Student: Which surface of the target does the binder cover?

Tutor: The target is a HEPN domain protein from the Microgenomates group, and the binder, a nanobody, covers a largely helical face and neighbouring loops. All the structures and binding effects we discuss come from prediction, not experiment.

Student: Here is the target: MKPNVKEFALEWINKAEQDLLWAKASFRDDFFSGVCFLCQQIAEKSLKGFLYSYNIRTKTHNLTELLIACVKVEKEFCTIEKYTSKLNPYYLETRYPDVGDVEKFNKKEYAQEALEMADKVLNFVKEKLV

And the starting nanobody: EVQLVESGGGLVQAGGSLRLSCAASGRTLSGFHVGWFRQAPGKERTFVARISPRGGSTYYADSVKGRFTISRDNAKNTVYLQMNSLKPEDTAIYYCAALGYSSGGRFYTYWGQGTQVTVSS

Backbone model:
């Protein structure tokens, strides 16, 4: 039996919440670059969950593309651009250390900011899911 | 792809002990932070314990400090959770999770499927 659209969207949100739990644990381990990557993933999964609730599927990791798609469905998403734009670089900058400067983002202040922004994106999306 | 497989769960009397294992296939865990999380019926998943890639740093939730010990054997590609002085409130599905950089330099995250632990009074 295939899940309905709402169940599928909630699976994405559950995955985002799993990443948040692990990001908080990683913050305690001073693994700050890992926190930054996980926070980008939280935002990505949150936005994908919203889009899937409207039967819109995408495989991109680019938060700008995801947010643009979300704004076309619900204008209020423009209010979280400030969070997604700050998180977007972390997918490349922290996932691939030889492409980006992972040590640059292995700092507590970046991880703390990322956690706050990812939490705001996740909660914003959760309020929009009916 | 890596699969994390938890084992060692089961039914145990209060005050007893169990040792959970988290074995990885397909990729070494030596570069990874590994943690245990648990979820009781109808409740949110919560943190239990974690261990650094080399095993030099551990951290425990307050509810399990002094009773649970996390350890790793990188040669066997396995992480353990020794659970002593078990209580009925420890009843949950226990999940292993890992994150870190592989030898190829990419950041990966993994979650296991869980193993049931039931502590009867």
């Amino acid at each position: 039996m295939k899940p309905n659209v709402k169940e599928f969207a909630l699976e994405w949100i559950n995955k985002a919440e799993q990443d948040l739990l692990w990001a908080k644990a990683s913050f305690r381990d001073d693994f700050f670059s890992g926190v930054c990557f996980l926070c980008q993933q939280i935002a990505e999964k949150s936005l994908k969950g919203f889009l899937y609730s409207y039967n819109i599927r995408t495989k991109t990791h680019n938060l700008t593309e995801l947010l643009i798609a979300c704004v076309k469905v619900e204008k209020e998403f423009c209010t979280i651009e400030k969070y997604t734009s700050k998180l977007n670089p972390y997918y490349l900058e922290t996932r691939y250390p030889d492409v980006g400067d992972v040590e640059k983002f292995n700092k507590k202040e970046y991880a703390q900011e990322a956690l706050e922004m990812a939490d705001k994106v996740l909660n914003f999306v959760k309020e929009k899911l009916v | 792809e890596v699969q994390l497989v938890e084992s060692g769960g089961g039914l145990v009397q209060a005050g007893g002990s169990l040792r959970l294992s988290c074995a990885a296939s397909g990729r070494t865990l030596s570069g990874f932070h590994v943690g245990w999380f648990r979820q009781a019926p109808g409740k949110e998943r919560t943190f239990v314990a974690r261990i650094s890639p080399r095993g030099g740093s551990t951290y425990y939730a307050d509810s399990v400090k002094g009773r649970f010990t996390i350890s790793r054997d990188n040669a066997k590609n396995t992480v353990y959770l020794q659970m002593n002085s078990l209580k009925p409130e420890d009843t949950a599905i226990y999940y292993c999770a890992a994150l870190g950089y592989s030898s190829g330099g990419r950041f990966y995250t993994y979650w296991g499927q869980g193993t049931q632990v039931t502590v009867s009074s």

Tutor: Numbering runs sequentially along each chain, without an antibody scheme. Mutated residues are always the binder's, and the partners they touch are the target's. The best design so far is our template.

Student: The first step combines Ser52Arg in CDR2 with Arg106Gly and Tyr108Ser in CDR3. Ser52 has no stable partner, Arg106 rests on Tyr96, and Tyr108 grazes Arg95. What's the verdict?

Tutor: Very favourable: predicted binding improves greatly, and this becomes the template. In a shifted pose, Arg52 forms salt bridges with Asp29 and Asp101, Gly106 hydrogen-bonds through its backbone to Tyr91 and Leu92, and Ser108 has no stable partner. Charge pairing and a closer backbone approach probably help, though their shares can't be separated.

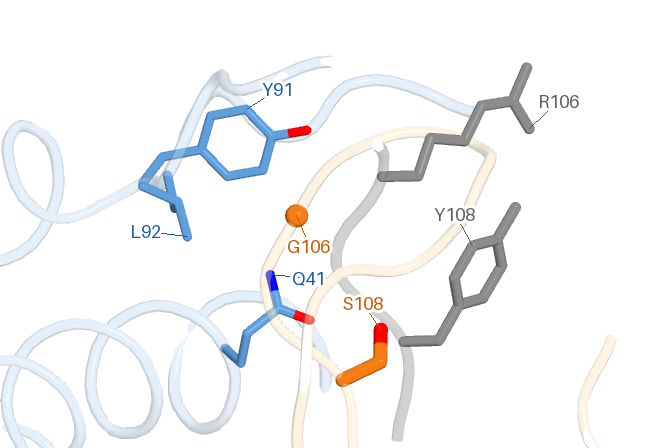
Arg106Gly and Tyr108Ser near target Gln41, Tyr91 and Leu92, with old side chains gray, new ones orange and target residues blue. Here and below, any dashes link polar atoms that lie close in one sampled model; the discussion ignores those that don't recur across predictions.

Student: Take Tyr59Ala, Tyr101Phe and Thr109Phe. In CDR2, Tyr59 lies against Arg28 and Asp29. In CDR3, Tyr101 covers Leu92, Thr94, Tyr96, Pro97 and Val99, while Thr109 hydrogen-bonds to Asp19 and touches Trp22. Gain or loss?

Tutor: A large predicted loss, with no reliable pose. Phenylalanine's side chain can't keep threonine's hydrogen bond, and alanine offers little packing, so either could contribute.

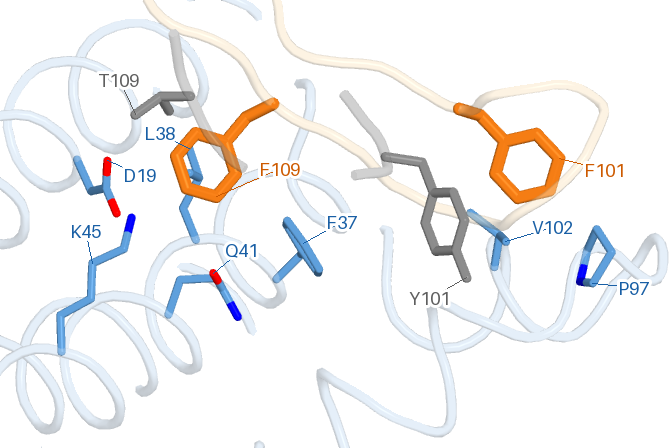
Thr109Phe and Tyr101Phe with target Asp19, Leu38 and Pro97.

Student: In CDR1, His33 contacts Trp22 and Phe31, and Gly35 brushes Trp22. CDR2's Pro53 just reaches Val99. How do His33Asn, Gly35Thr and Pro53Leu alter the interaction?

Tutor: It is sharply diminished in the prediction, and no trustworthy complex emerges. Perhaps asparagine covers the aromatic pair poorly, or replacing glycine and proline disturbs the loops.

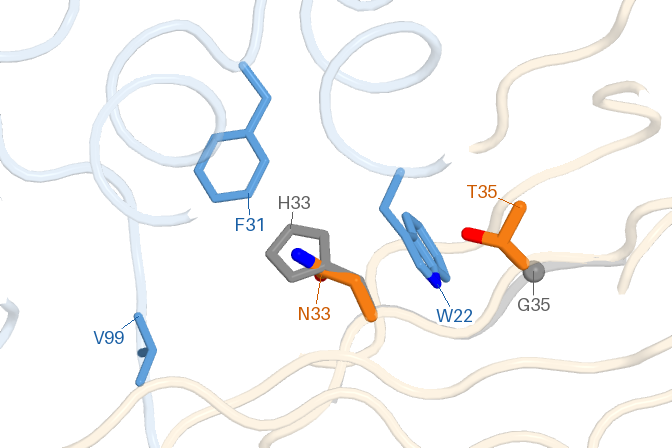
His33Asn and Gly35Thr with target Trp22, Phe31 and Val99.

Student: Consider Arg54Asn, Leu99Met, Tyr101Met and Ser108Ile. CDR2's Arg54 pairs with Asp98, CDR3's Leu99 touches Trp22 and Leu38, Tyr101 covers the Leu92 to Val99 loop, and Ser108 is free. Does the variant gain or lose affinity?

Tutor: It loses predicted affinity. Met99 adds Phe31, but Met101 keeps only Leu92 and Thr94, and neither Asn54 nor Ile108 finds a lasting partner. The missing salt bridge may be part of the cost.

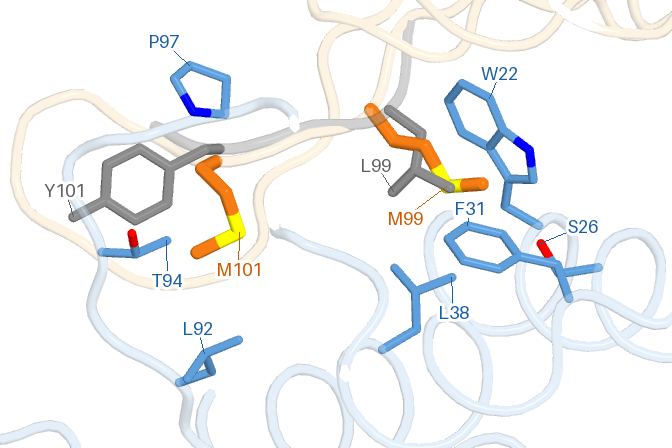
Tyr101Met and Leu99Met with target Trp22, Phe31, Leu38 and Leu92.

Student: Are Leu29Ile, Tyr101Glu and Thr109Ser expected to enhance or reduce affinity? CDR1's Leu29 has no stable contact, Tyr101 lies on that loop, and Thr109 bonds to Asp19.

Tutor: They're expected to reduce it greatly. The pose moves, Ile29 and Glu101 hold nothing, and Ser109 only grazes Asp19, Phe37 and Leu38. A negative charge may suit the loop's nonpolar side chains poorly, especially with the target's Asp98 nearby.

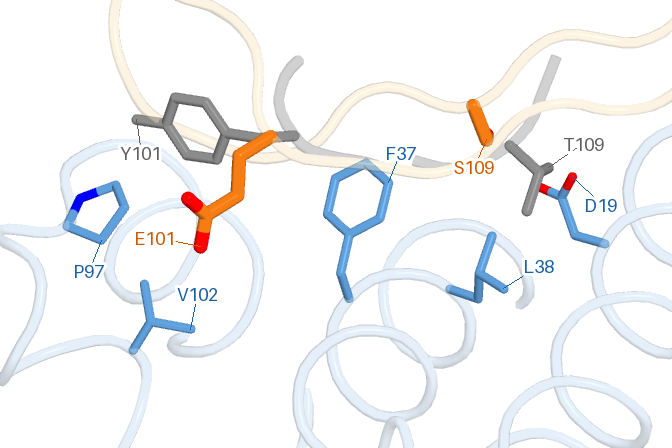
Tyr101Glu and Thr109Ser with target Asp19, Leu38 and Pro97.

Student: Gly31 in CDR1 skims Pro97 and Val99, Tyr59 contacts Arg28 and Asp29, Ala97 in CDR3 touches Trp22, and Gly106 bonds to Tyr91 and Leu92. Which binds more tightly, the template or a variant with Gly31Arg, Tyr59Thr, Ala97Phe and Gly106Arg?

Tutor: The template, by a wide computed margin; the variant has no dependable pose. Three small residues at the interface become bulky, which may prevent a close fit.

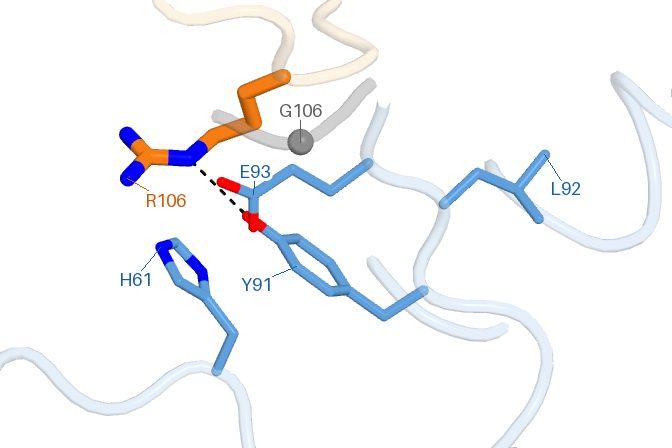
Gly106Arg with target His61, Tyr91, Leu92 and Glu93.

Student: What's the verdict on Val34Trp, Ala97Trp and Phe107Tyr? CDR1's Val34 grazes Trp22, Ala97 rests against it, and CDR3's Phe107 nestles among Phe31, Gly34, Phe37, Leu38, Leu92 and Val99.

Tutor: Unfavourable, with much weaker predicted binding and no credible pose. Two tryptophans may crowd the target's Trp22, and tyrosine brings a hydroxyl to a hydrophobic pocket.

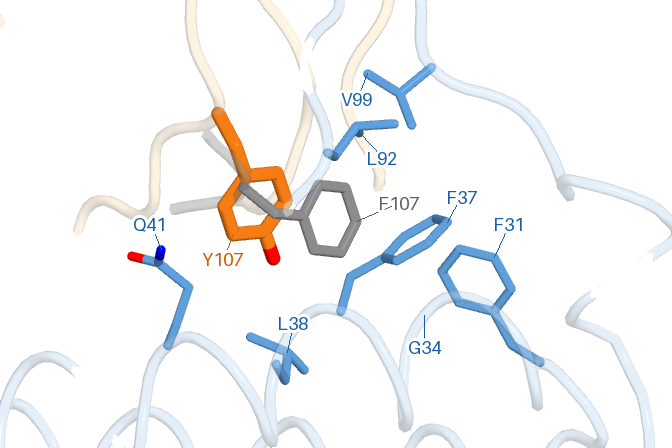
Phe107Tyr with target Phe31, Gly34, Phe37, Leu38 and Leu92.

Student: Would Tyr101Arg, Gly105His and Phe107Met, all in CDR3, be a gain or a loss? Tyr101 covers the loop, Gly105 brushes Tyr91 and Thr94, and Phe107 occupies that pocket.

Tutor: A large computed loss. Arg101 touches Pro97 and forms a salt bridge with Asp98, but His105 has no stable partner and Met107 retains only Phe31 and Phe37. A flexible chain probably fills the pocket less well than a ring.

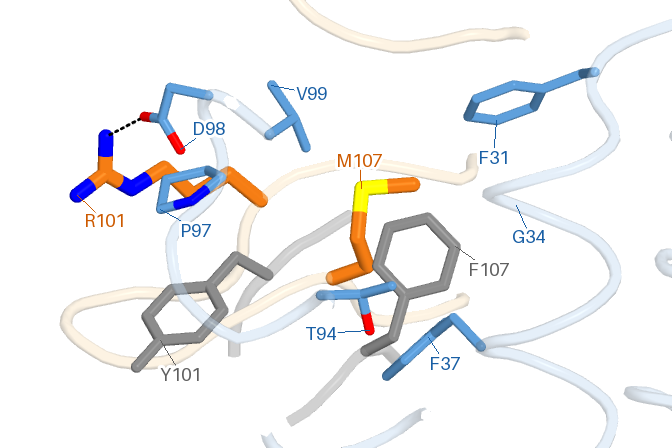
Phe107Met and Tyr101Arg with target Phe31, Phe37, Pro97 and Asp98.

Student: How do Tyr59Ser, Ala97Thr, Tyr101Asp and Phe107Tyr change the interaction? The template's residues there touch Arg28 and Asp29, Trp22, the loop and the pocket, respectively.

Tutor: The modelled interaction is diminished. In an altered pose, Thr97 hydrogen-bonds to Trp22, but Ser59 loses its partners, Asp101 hardly reaches Pro97, and Tyr107 keeps only Phe31, Gly34 and Phe37. The new bond apparently can't offset so much lost packing.

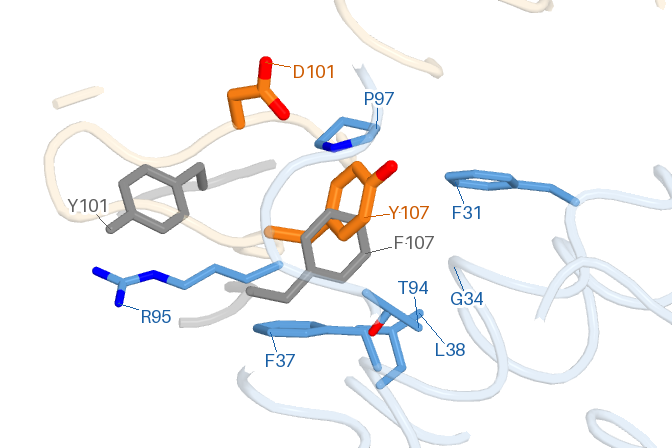
Phe107Tyr and Tyr101Asp with target Phe31, Gly34, Phe37 and Pro97.

Student: Val34 skims Trp22, Arg54 pairs with Asp98, Tyr59 contacts Arg28 and Asp29, and Tyr101 covers the loop. Do Val34Ile, Arg54Asn, Tyr59Trp and Tyr101Ser gain or lose affinity?

Tutor: They lose a great deal of predicted affinity. The binder shifts, Ile34 still just skims Trp22, Trp59 keeps only Arg28, and Asn54 and Ser101 hold nothing. Giving up both the salt bridge and the loop packing plausibly loosens that side.

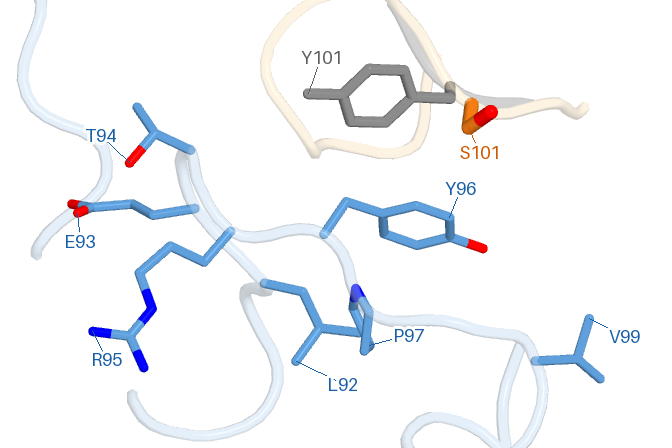
Tyr101Ser with target Leu92, Thr94, Tyr96, Pro97 and Val99.

Student: Should Gly35Leu, Leu99Trp, Phe107Tyr and Thr109Tyr enhance or reduce affinity? Gly35, Leu99 and Thr109 all border Trp22, Thr109 also bonds to Asp19, and Phe107 sits in the pocket.

Tutor: A steep reduction is expected, and no convincing pose forms. Every side chain grows, so crowding around the target's Trp22 is a reasonable guess.

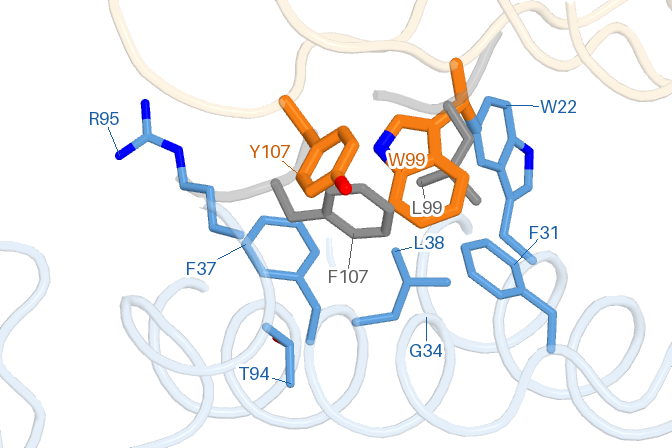
Phe107Tyr and Leu99Trp with target Trp22, Phe31, Phe37 and Leu38.

Student: Compare the template with His33Tyr, Gly55Asp, Tyr101Leu and Thr109Ser. His33 touches Trp22 and Phe31, CDR2's Gly55 is free, Tyr101 covers the loop, and Thr109 bonds to Asp19. Which binds more tightly?

Tutor: The variant is predicted to, and it becomes the template. Tyr33 keeps both aromatic partners, Ser109 bonds to Asp19 through side chain and backbone, and the binder's Ser108 gains a hydrogen bond to Lys45. These may outweigh the losses: Leu101 touches only Leu92, and the binder's Arg52 releases Asp29. Asp55 has no stable partner. Thr109Ser also appeared in a much poorer variant, so context seems to matter.

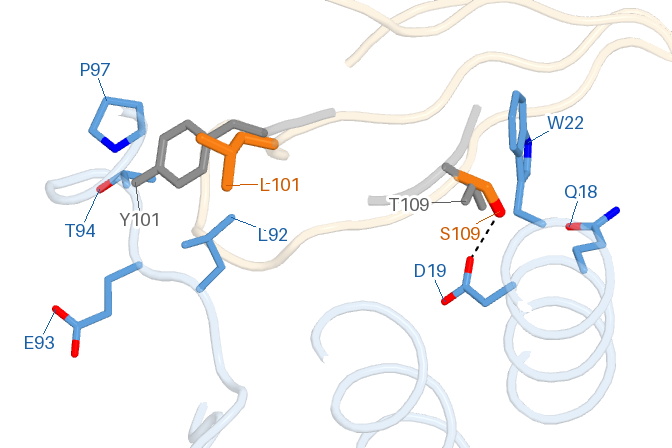
Tyr101Leu and Thr109Ser with target Asp19, Trp22 and Leu92.

Student: What's the verdict on Tyr33Pro, Leu101Tyr and Ser102Gly? Tyr33 lies on Trp22 and Phe31, Leu101 touches Leu92, and CDR3's Ser102 brushes Thr94.

Tutor: Strongly unfavourable for predicted binding. Pro33 scarcely reaches Trp22, Tyr101 touches only Pro97, and Gly102 holds nothing. The pose shifts, breaking the binder's Gly106 backbone bond to Leu92. Since tyrosine at 101 served in the previous template, I suspect the proline, which removes aromatic packing and constrains CDR1.

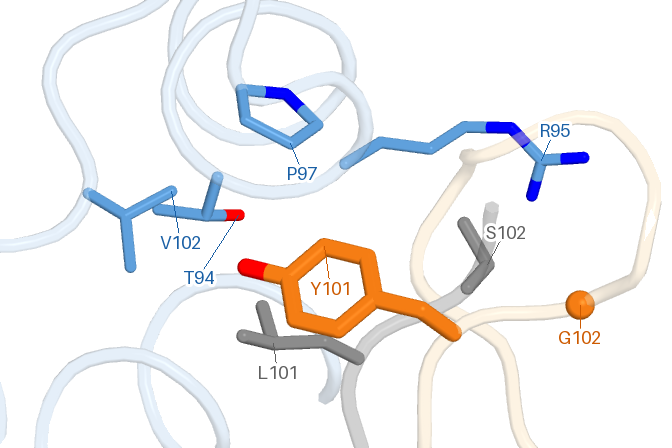
Leu101Tyr and Ser102Gly with target Thr94, Arg95 and Pro97.

Student: Tyr59 now hydrogen-bonds to Arg28's backbone, Gly106 to Leu92's backbone, Ser108 to Lys45 and Ser109 to Asp19. Would Tyr59His, Gly106Val, Ser108Gly and Ser109Phe be a gain or a loss?

Tutor: A heavy predicted loss, leaving the pose uncertain. Both serine hydroxyls disappear, and valine may resist the backbone shape glycine allows, so several hydrogen bonds are probably at risk together.

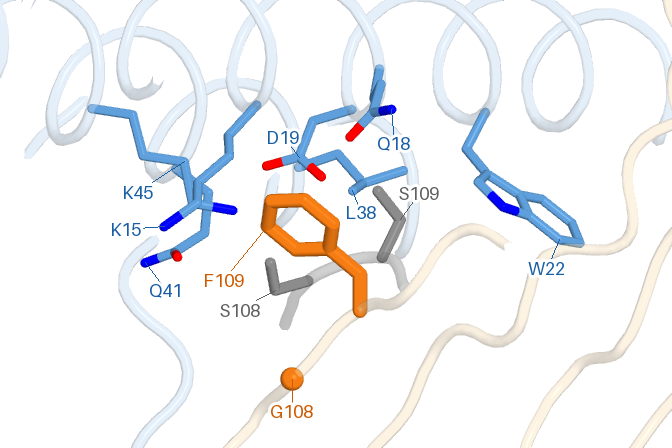
Ser109Phe and Ser108Gly with target Asp19, Trp22 and Lys45.

Student: How do Tyr33Arg, Ala97Pro, Gly104Ala and Phe107Leu alter the interaction? Tyr33 and Ala97 touch Trp22, CDR3's Gly104 bonds through its backbone to His61, and Phe107 fills the pocket.

Tutor: It is greatly diminished in the model. Arg33 adds a salt bridge with Asp29 and Pro97 still touches Trp22, but Ala104 loses the His61 bond, and Leu107 gives up Phe31 and Leu92 while reaching the target's Pro97. The binder's Ser108 also releases Lys45, suggesting that CDR3 sits less well.

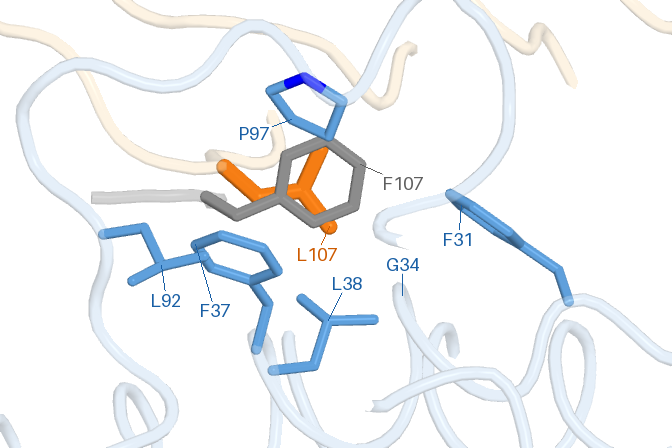
Phe107Leu with target Phe31, Phe37, Leu38, Leu92 and Pro97.

Student: Do Tyr33Arg, Arg50Met, Leu99Phe and Gly106Lys gain or lose affinity? Tyr33 contacts Trp22 and Phe31, CDR2's Arg50 pairs with Asp29, Leu99 touches Trp22 and Leu38, and Gly106 bonds to Leu92.

Tutor: They lose predicted affinity. In a shifted pose, Arg33 pairs with Asp29, Met50 lies against Trp22, Ala25 and Asp29, and Phe99 adds Phe31, Gly34 and Phe37. However, Lys106 rests on Glu93 without the Leu92 backbone bond, which may cost more than the added packing returns.

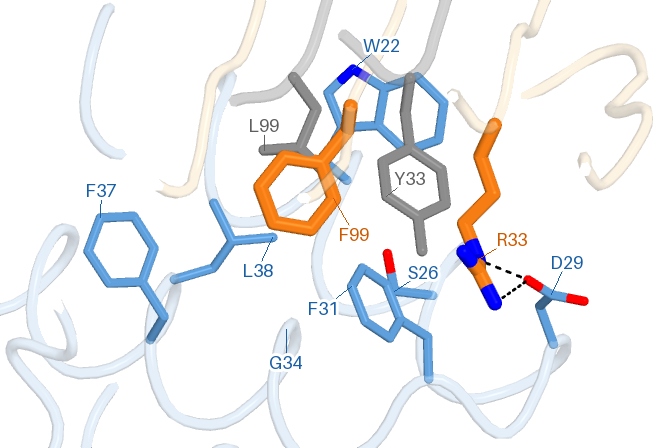
Leu99Phe and Tyr33Arg with target Trp22, Asp29, Phe31 and Leu38.

Student: Which design comes out best overall?

Tutor: The one carrying His33Tyr, Ser52Arg, Gly55Asp, Tyr101Leu, Arg106Gly, Tyr108Ser and Thr109Ser. It has a confidently modelled interface and far better predicted binding than the start: EVQLVESGGGLVQAGGSLRLSCAASGRTLSGFYVGWFRQAPGKERTFVARIRPRDGSTYYADSVKGRFTISRDNAKNTVYLQMNSLKPEDTAIYYCAALGLSSGGGFSSYWGQGTQVTVSS

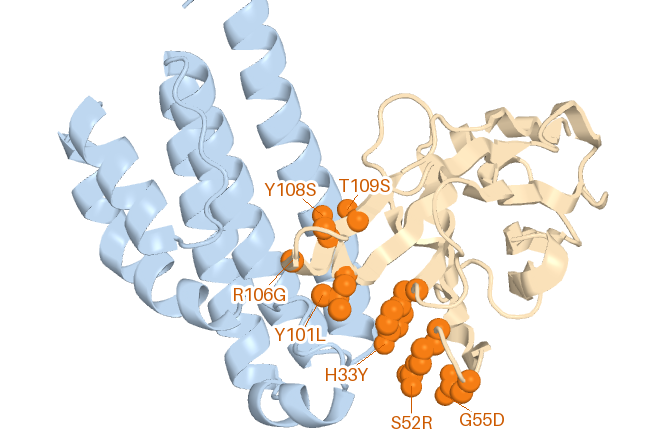
The whole final complex, with the target pale blue, the binder pale orange and side chains that differ from the start as orange spheres.

Student: So what does this target want from a binder?

Tutor: The predictions favour hydrophobic cover for the target's Trp22 from binder Tyr33, Ala97 and Leu99, supported by framework Phe37 and Trp111. They favour Phe107 in the pocket formed by target Phe31, Gly34, Phe37, Leu38 and Leu92, and glycines at binder 104 and 106, whose backbones bond to His61 and Leu92. Around that core, they favour binder Arg50 and Tyr59 facing Asp29 and Arg28, and small hydroxyl side chains at 108 and 109 facing Lys45 and Asp19.

Every step mixes mutations, so individual roles remain inferences. Still, the predictions argue against bulk at binder 35, 97, 106 and 109, charge at 101, and replacing Tyr59 or Phe107, even for a new contact elsewhere.